Target, a DUF2240 family protein from a Candidatus Bathyarchaeota archaeon: MRTSLLLEKHLKKQLLEFMEDREEPFSISLLVNCCLQPIPATMIRDMLCKLVDEGEVIRIDDERYMATRVLMKKWLRQKIKRNEEDVNFDELEVPRNLFKEISKLLRERPELGYIDESDFIRDAIRRSLYRR

Starting minibinder, 68 residues: GFVRIRFIKGLTEKEAEKLLKRREKSFSKFLKKESKKNGFSDDAEKQIKKVFKKKQKKIIEEALEAAQ

Co-folded model of the target and the binder:
Amino acid sequence: MRTSLLLEKHLKKQLLEFMEDREEPFSISLLVNCCLQPIPATMIRDMLCKLVDEGEVIRIDDERYMATRVLMKKWLRQKIKRNEEDVNFDELEVPRNLFKEISKLLRERPELGYIDESDFIRDAIRRSLYRR
Amino acid sequence: GFVRIRFIKGLTEKEAEKLLKRREKSFSKFLKKESKKNGFSDDAEKQIKKVFKKKQKKIIEEALEAAQ
């Protein structure tokens, strides 16, 4: 766990955030050109390979990549738009500022292992209920 | 402002299996359209389906735990 590992973790987070802001595939050359700081293409390729292994990025073909979350959100939005809900659910209203803080925490600390914000909230509620 | 978060109500094992199969079928139809649009390789489609199934299984298994 060296300084270079912390830098790599930071760069992977930035790369993933950039890819998640767009709903289209990216080539490595596009990703290299869009970085604010000069990052070698070999380093971006290595990070993409690790993200693919982790399931956070999908390799579309030899040249193009896409964030997994983009596809999952697209599918979910289409289900909601078509009113194709296939299960009963409960809803919980969460203050927007709190939700944003949770989202930030999950992006900054992926080692916590939560699937999404709902997973974190569910776990936090369980901890609160069963610790007291 | 508020954000609304949805939680799946408790499921039996049979309901969970049916839900997973239904979601896999729905996602496969969606993926065919996205694959045609973006030119996904066969390997990419296999990976995407695998990742989708894994994520859905975890979500659905959480709903089983809530039912018990």

The binder's opening strand pairs with the target's backbone from Asn88 to Arg96, while its two helices gather around target Leu71, Met72 and Trp75. All structures and binding effects here are computed, not measured. Each design adds substitutions to the template, the best binder so far.

The first design is Lys9Ser/Asn38Phe/Lys55Arg. Lys9 pairs with target Asp90, Asn38 rests on target Pro25, and Lys55 grazes the surface. Binding rises, per model, and this becomes the template. Ser9 trades the salt bridge for a hydrogen bond to target Phe89's backbone, Phe38 adds target Glu24, and Arg55 makes only light contact. Either of the first two could explain the gain.

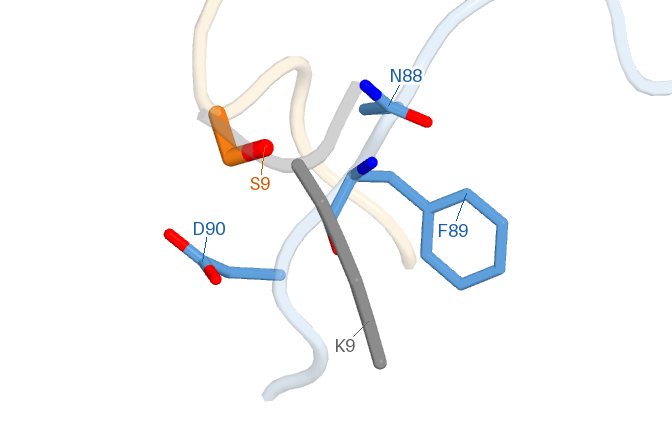
Lys9Ser by target Asn88, Phe89 and Asp90, with the old side chain gray, the new orange and target residues blue. In every panel, a dashed line is a polar contact in that particular model; only those that persist from model to model count as bonds in the text.

In Phe2Ser/Glu13Lys/Phe30Leu, Phe2 starts against target Glu93 to Pro95, Phe30 against target Leu71, Lys74 and Trp75, and Glu13 has no lasting partner. With these in place, predicted binding stays about level, and the template stands. Ser2 keeps only a backbone hydrogen bond and Leu30 loses target Leu71, suggesting neither ring is essential.

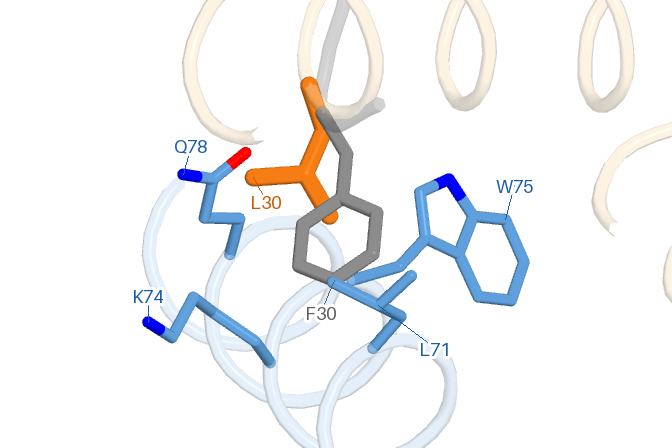
Phe30Leu by target Leu71, Lys74 and Trp75, old binder overlaid on the new pose.

Val3Leu/Phe7Ile/Glu34His alters Val3 on target Arg96 and Phe99, Phe7 among target Leu92, Ser118, Ile121 and Arg122, and Glu34's salt bridge to target Lys74. The variant is dropped, with weaker modelled binding. Leu3 keeps its partners, but His34 loses the bridge and Ile7 packs only against Leu92, probably too short to fill the ring's place.

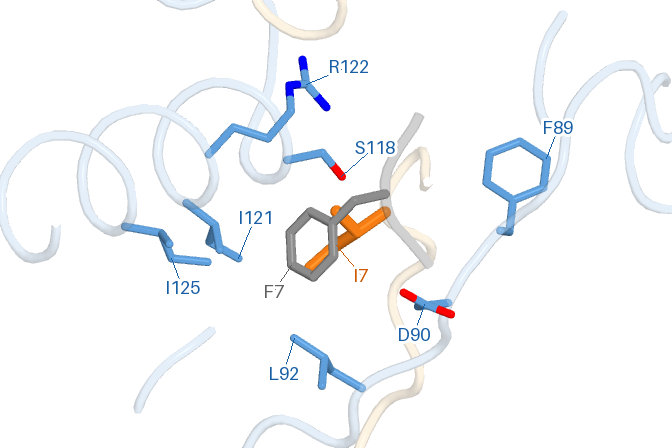
Phe7Ile by target Leu92, Ser118, Ile121 and Arg122.

Phe2Arg/Leu19Asn/Glu34Phe revisits Phe2 and Glu34 and changes Leu19, which lies on target Asp86 and Val87. Binding holds roughly steady, per model, so the template stays. Arg2 and Asn19 touch less, while Phe34 spreads over target Pro25, Met66, Leu71 and Lys74, perhaps offsetting the lost salt bridge.

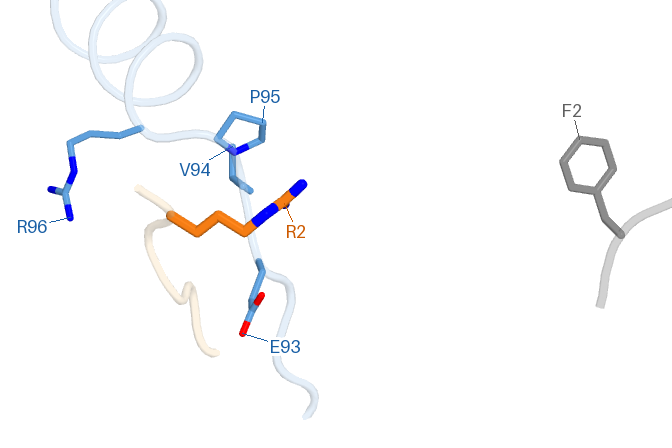
Phe2Arg by target Glu93 to Arg96, old binder overlaid on the new pose.

Phe7Trp/Leu19Phe/Arg22Lys enlarges two packing residues and replaces Arg22, which hydrogen-bonds to target Asp86's backbone. With these in place, predicted binding falls. Trp7 loses its backbone pairing with target Asp90, Phe19 finds no stable partner, and Lys22 loses the hydrogen bond. The larger rings may fit poorly.

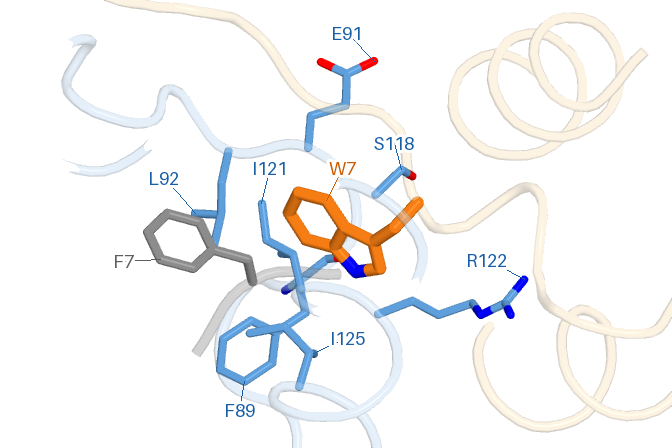
Phe7Trp by target Leu92, Ile121 and Arg122, old binder overlaid on the new pose.

Ser9Leu/Ala44Asn/Phe52Met changes Ser9 at the strand's end, Ala44 on target Ile60, and Phe52 on target Met72 and Trp75. The variant is set aside, predicted to bind worse. Met52 keeps both partners, but Leu9 loses serine's hydrogen bonds. Asn44 turns to target Ile58 and Arg59, and binder Ser41 unpairs from Ile60's backbone, possibly crowded by the larger residue.

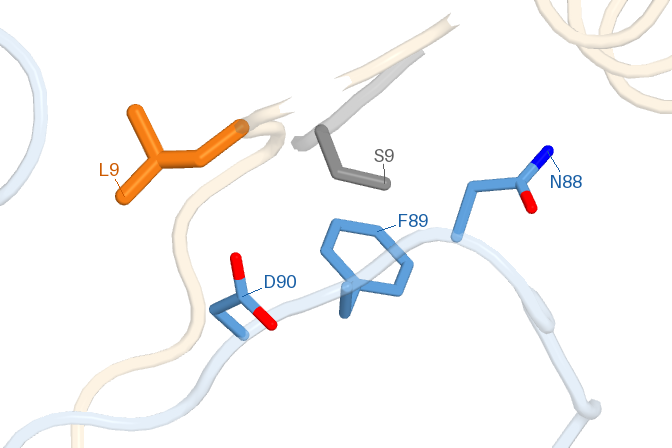
Ser9Leu by target Asn88, Phe89 and Asp90.

Gly1Val/Ser26Phe/Phe30Leu involves Gly1, backbone-bonded to target Arg96, and Ser26 and Phe30, both touching target Trp75. Binding drops, per model. Val1 keeps its bond, though binder Phe2 loses one, and Phe26 gives up serine's hydrogen bond to Trp75 for a glancing contact. Since Leu30 was tolerated earlier, the other two are likelier causes.

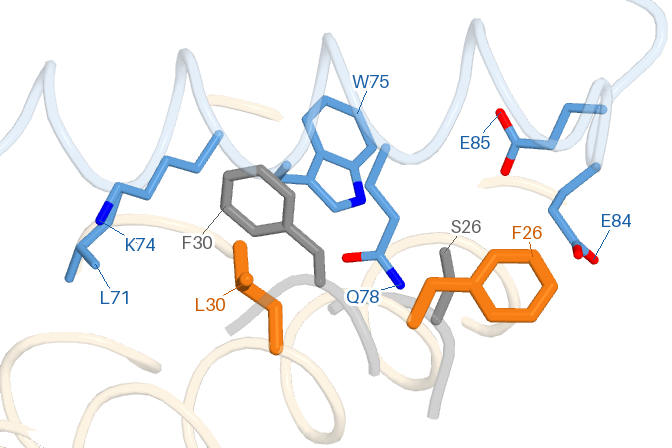
Phe30Leu and Ser26Phe by target Lys74, Trp75 and Glu84.

Gly1Asn/Phe30Leu/Ala66Asp returns to Gly1 and Phe30 and adds Ala66, which has no regular target contact. With these in place, predicted binding rises, giving a new template. Asn1 keeps the backbone bond, and binder Phe27 and Glu34 pick up target Leu71 as Leu30 leaves it. Asp66 forms salt bridges with target Arg122 and Arg126, a plausible though unisolated source of the gain.

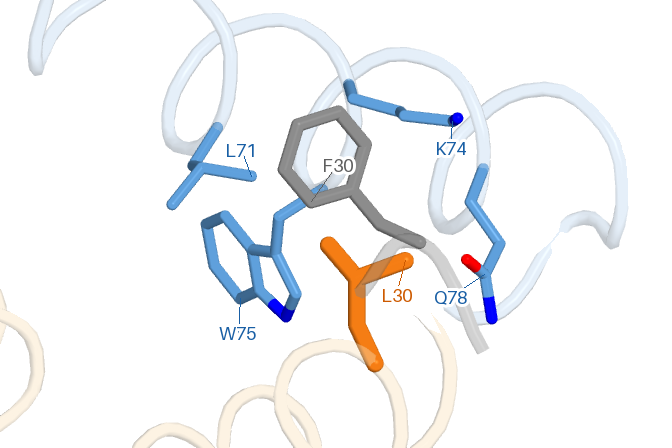
Phe30Leu by target Leu71, Lys74, Trp75 and Gln78.

Ser26Met/Phe40Ile/Asp66Ala replaces that aspartate, Ser26 beside target Trp75, and Phe40 on target Ile60, Met66 and Leu71. The variant is discarded, with weaker computed binding. Met26 packs broadly but loses the hydrogen bond, Ile40 keeps only Ile60, and both of Asp66's bridges vanish. The added packing apparently cannot cover these losses.

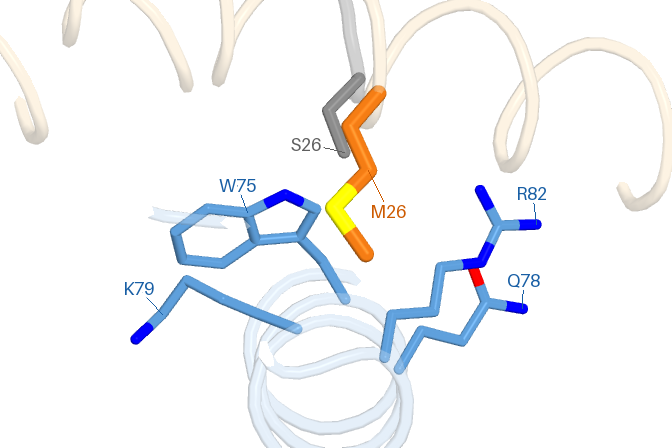
Ser26Met by target Trp75, Gln78, Lys79 and Arg82.

Ile8Leu/Arg23Met/Ile48Leu alters Ile8 on target Val87, Arg23 on target Trp75 near the like-charged Lys79, and Ile48 on target Ile58 and Leu71. Binding drops, per model. Met23 and Leu48 keep their packing, while Leu8 moves to target Phe89 and binder Ser9 lets go of it. That rearrangement may outweigh any relief of repulsion.

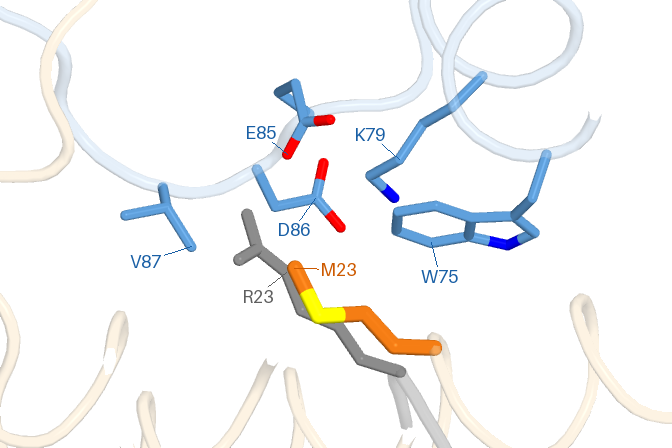
Arg23Met by target Trp75 and Lys79.

Leu31Val/Ala44Asn/Phe52Ile changes Leu31, which brushes target Leu71, plus Ala44 on target Ile60 and Phe52 on target Met72 and Trp75. With these in place, predicted binding falls sharply. Val31 loses touch, Asn44 leaves Ile60 for target Arg59's backbone, and Ile52 no longer reaches Trp75. Thinner hydrophobic packing is a likely cause.

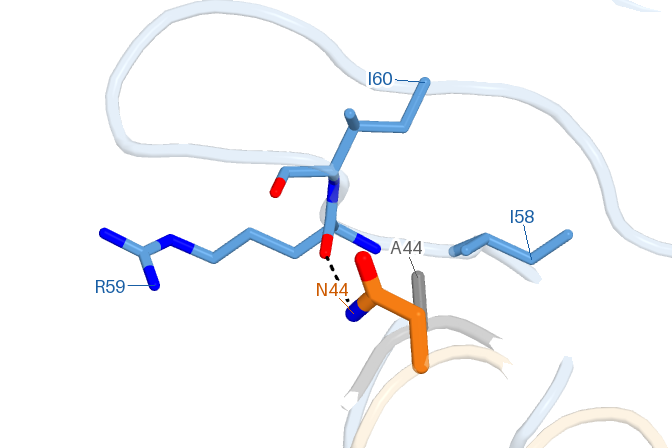
Ala44Asn by target Ile58, Arg59 and Ile60.

Val3Ala/Arg23Glu/Arg55Tyr replaces Val3 on target Phe99, Arg23 on target Trp75, and Arg55, which in this template bonds to target Gly55 and Glu56 and rests on Ile115. The variant is rejected, predicted to bind far worse. The pose shifts: Glu23 pairs with target Lys79, but Ala3 detaches and Tyr55 moves to target Met72 and Trp75. One new bridge seemingly cannot replace the lost anchors.

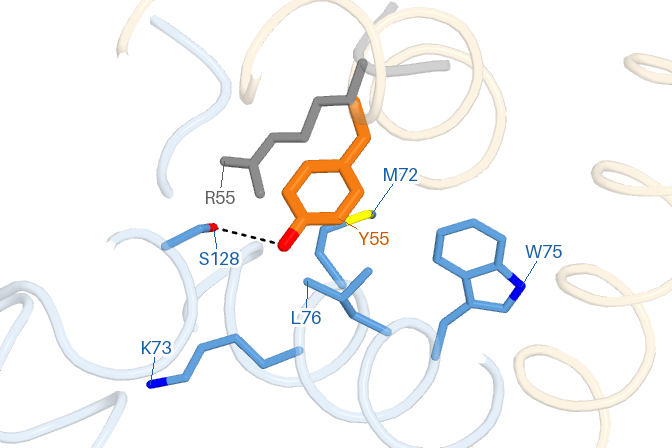
Arg55Tyr by target Met72, Trp75 and Ser128, old binder overlaid on the new pose.

Arg4Asn/Arg22Asn/Arg23Gln removes arginines that contact target Glu93, Asp86 and Trp75, respectively. Binding drops, per model. Gln23 stays on Trp75, but Asn4 loses the salt bridge and Asn22 the hydrogen bond. This acidic stretch of the target probably suits long, positive side chains.

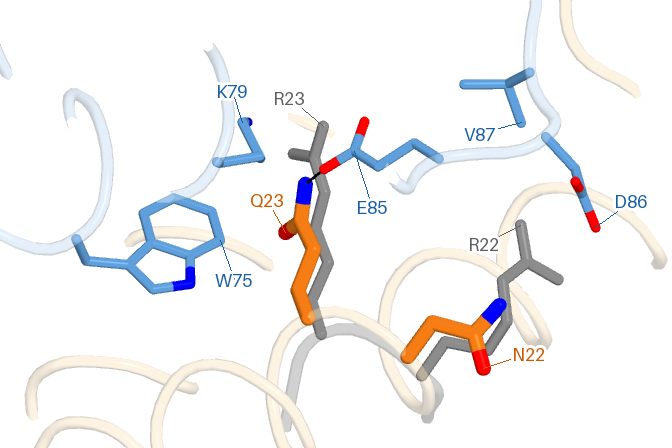
Arg23Gln and Arg22Asn by target Trp75, Lys79 and Asp86.

Ile8Ser/Glu34Trp/Arg55Ser changes Ile8 on target Val87, Glu34 on target Leu71 and Lys74, and Arg55 by target Glu56. With these in place, predicted binding falls steeply. Trp34 packs widely, including target Met66 and Val70, but Ser8 and Ser55 make little or no contact. Losing a hydrophobic contact and two salt bridges likely dominates.

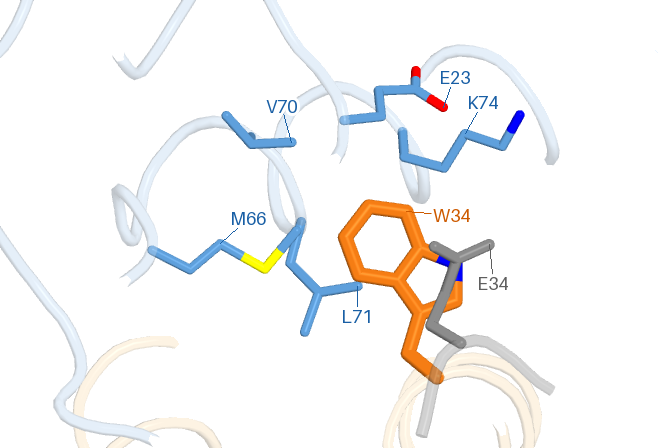
Glu34Trp by target Glu23, Met66, Val70, Leu71 and Lys74.

Phe2His/Ser9Asp/Leu19Phe alters both ends of the strand, at target Pro95 and Phe89, and Leu19 on target Val87. The variant is dropped, with much weaker modelled binding. The strand slips out of its pairing: His2 ends up near target Arg122, Asp9 bridges to target Arg96, and Phe19 hardly makes contact. Since position 2 tolerated other changes, Asp9 or Phe19 seems likelier responsible.

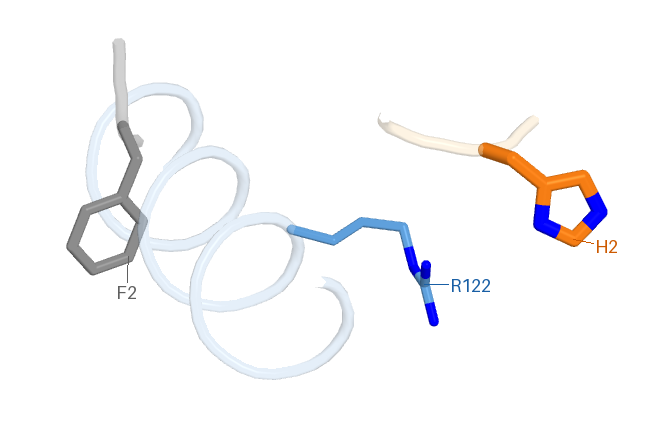
Phe2His by target Arg122, old binder overlaid on the new pose.

Ser9Phe/Glu34Leu/Arg55Tyr replaces polar residues bonded to target Phe89, Lys74 and Glu56, respectively. Binding drops sharply, per model. Phe9 keeps its backbone pairing, Leu34 rests on Lys74 and Tyr55 on target Met72, but those three polar links are gone. Modest packing appears a poor exchange for them.

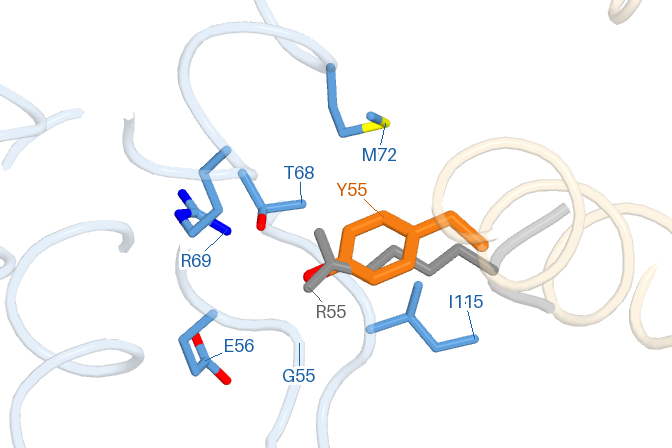
Arg55Tyr by target Gly55, Glu56, Met72 and Ile115.

Phe7Leu/Arg22His/Arg23Ile changes Phe7 by target Leu92 and Ile121, Arg22 by target Asp86, and Arg23 on target Trp75. With these in place, predicted binding falls greatly. No reliable pose emerges, so contacts cannot explain the result, though earlier designs altering these positions also fared worse.

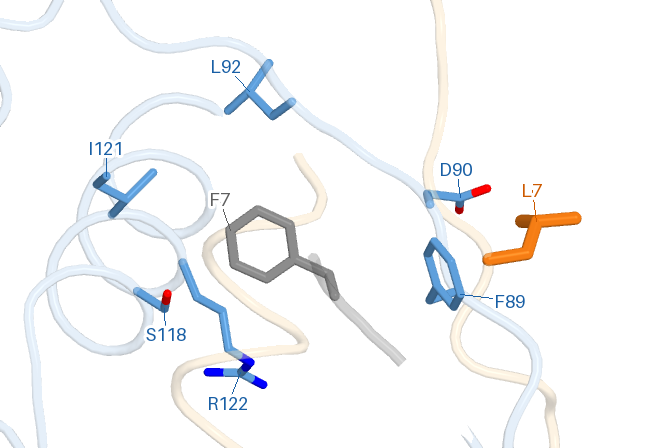
Phe7Leu by target Leu92, Ser118, Ile121 and Arg122, the variant overlaid on the template's pose.

The best design overall carries Gly1Asn/Lys9Ser/Phe30Leu/Asn38Phe/Lys55Arg/Ala66Asp and is predicted to bind better than the start, with a confidently modelled interface: NFVRIRFISGLTEKEAEKLLKRREKSFSKLLKKESKKFGFSDDAEKQIKKVFKKRQKKIIEEALEDAQ

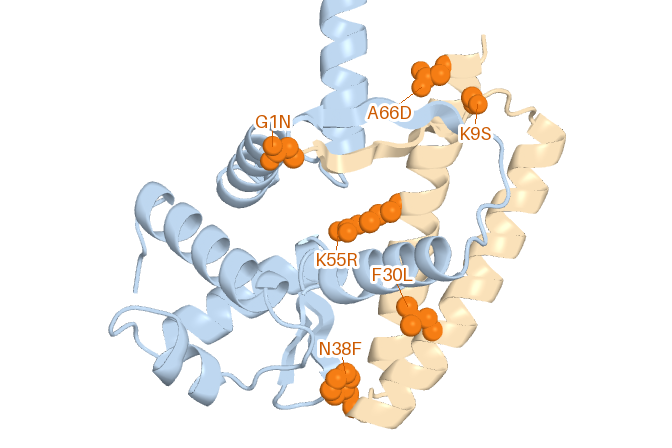
The final complex, target pale blue and binder pale orange, with side chains that differ from the start as orange spheres.

No substitution was tested alone, so the lessons are inferences. The predictions favor a binder strand paired along target Asn88 to Arg96, with hydrophobic Val3, Ile5 and Ile8, a phenylalanine at 7 against target Leu92 and Ile121, and a small, neutral serine at 9. On the helices and their connecting loop, they favor aromatic Phe27, Phe38, Phe40 and Phe52 over the target's hydrophobic patches, a small Ala44, and Ser26 hydrogen-bonded to target Trp75.

Around this core, the predictions favor matched charges: binder arginines at 4, 6 and 55 facing target glutamates, Arg22 and Arg23 retained, and acidic residues at 65 and 66 facing target Arg122 and Arg126. Binder positions 2 and 30 look more forgiving. The changes to avoid are resizing Phe7, adding bulk at 9, 19 or 44, and removing Arg55, which was missing from three of the designs with the weakest predicted binding.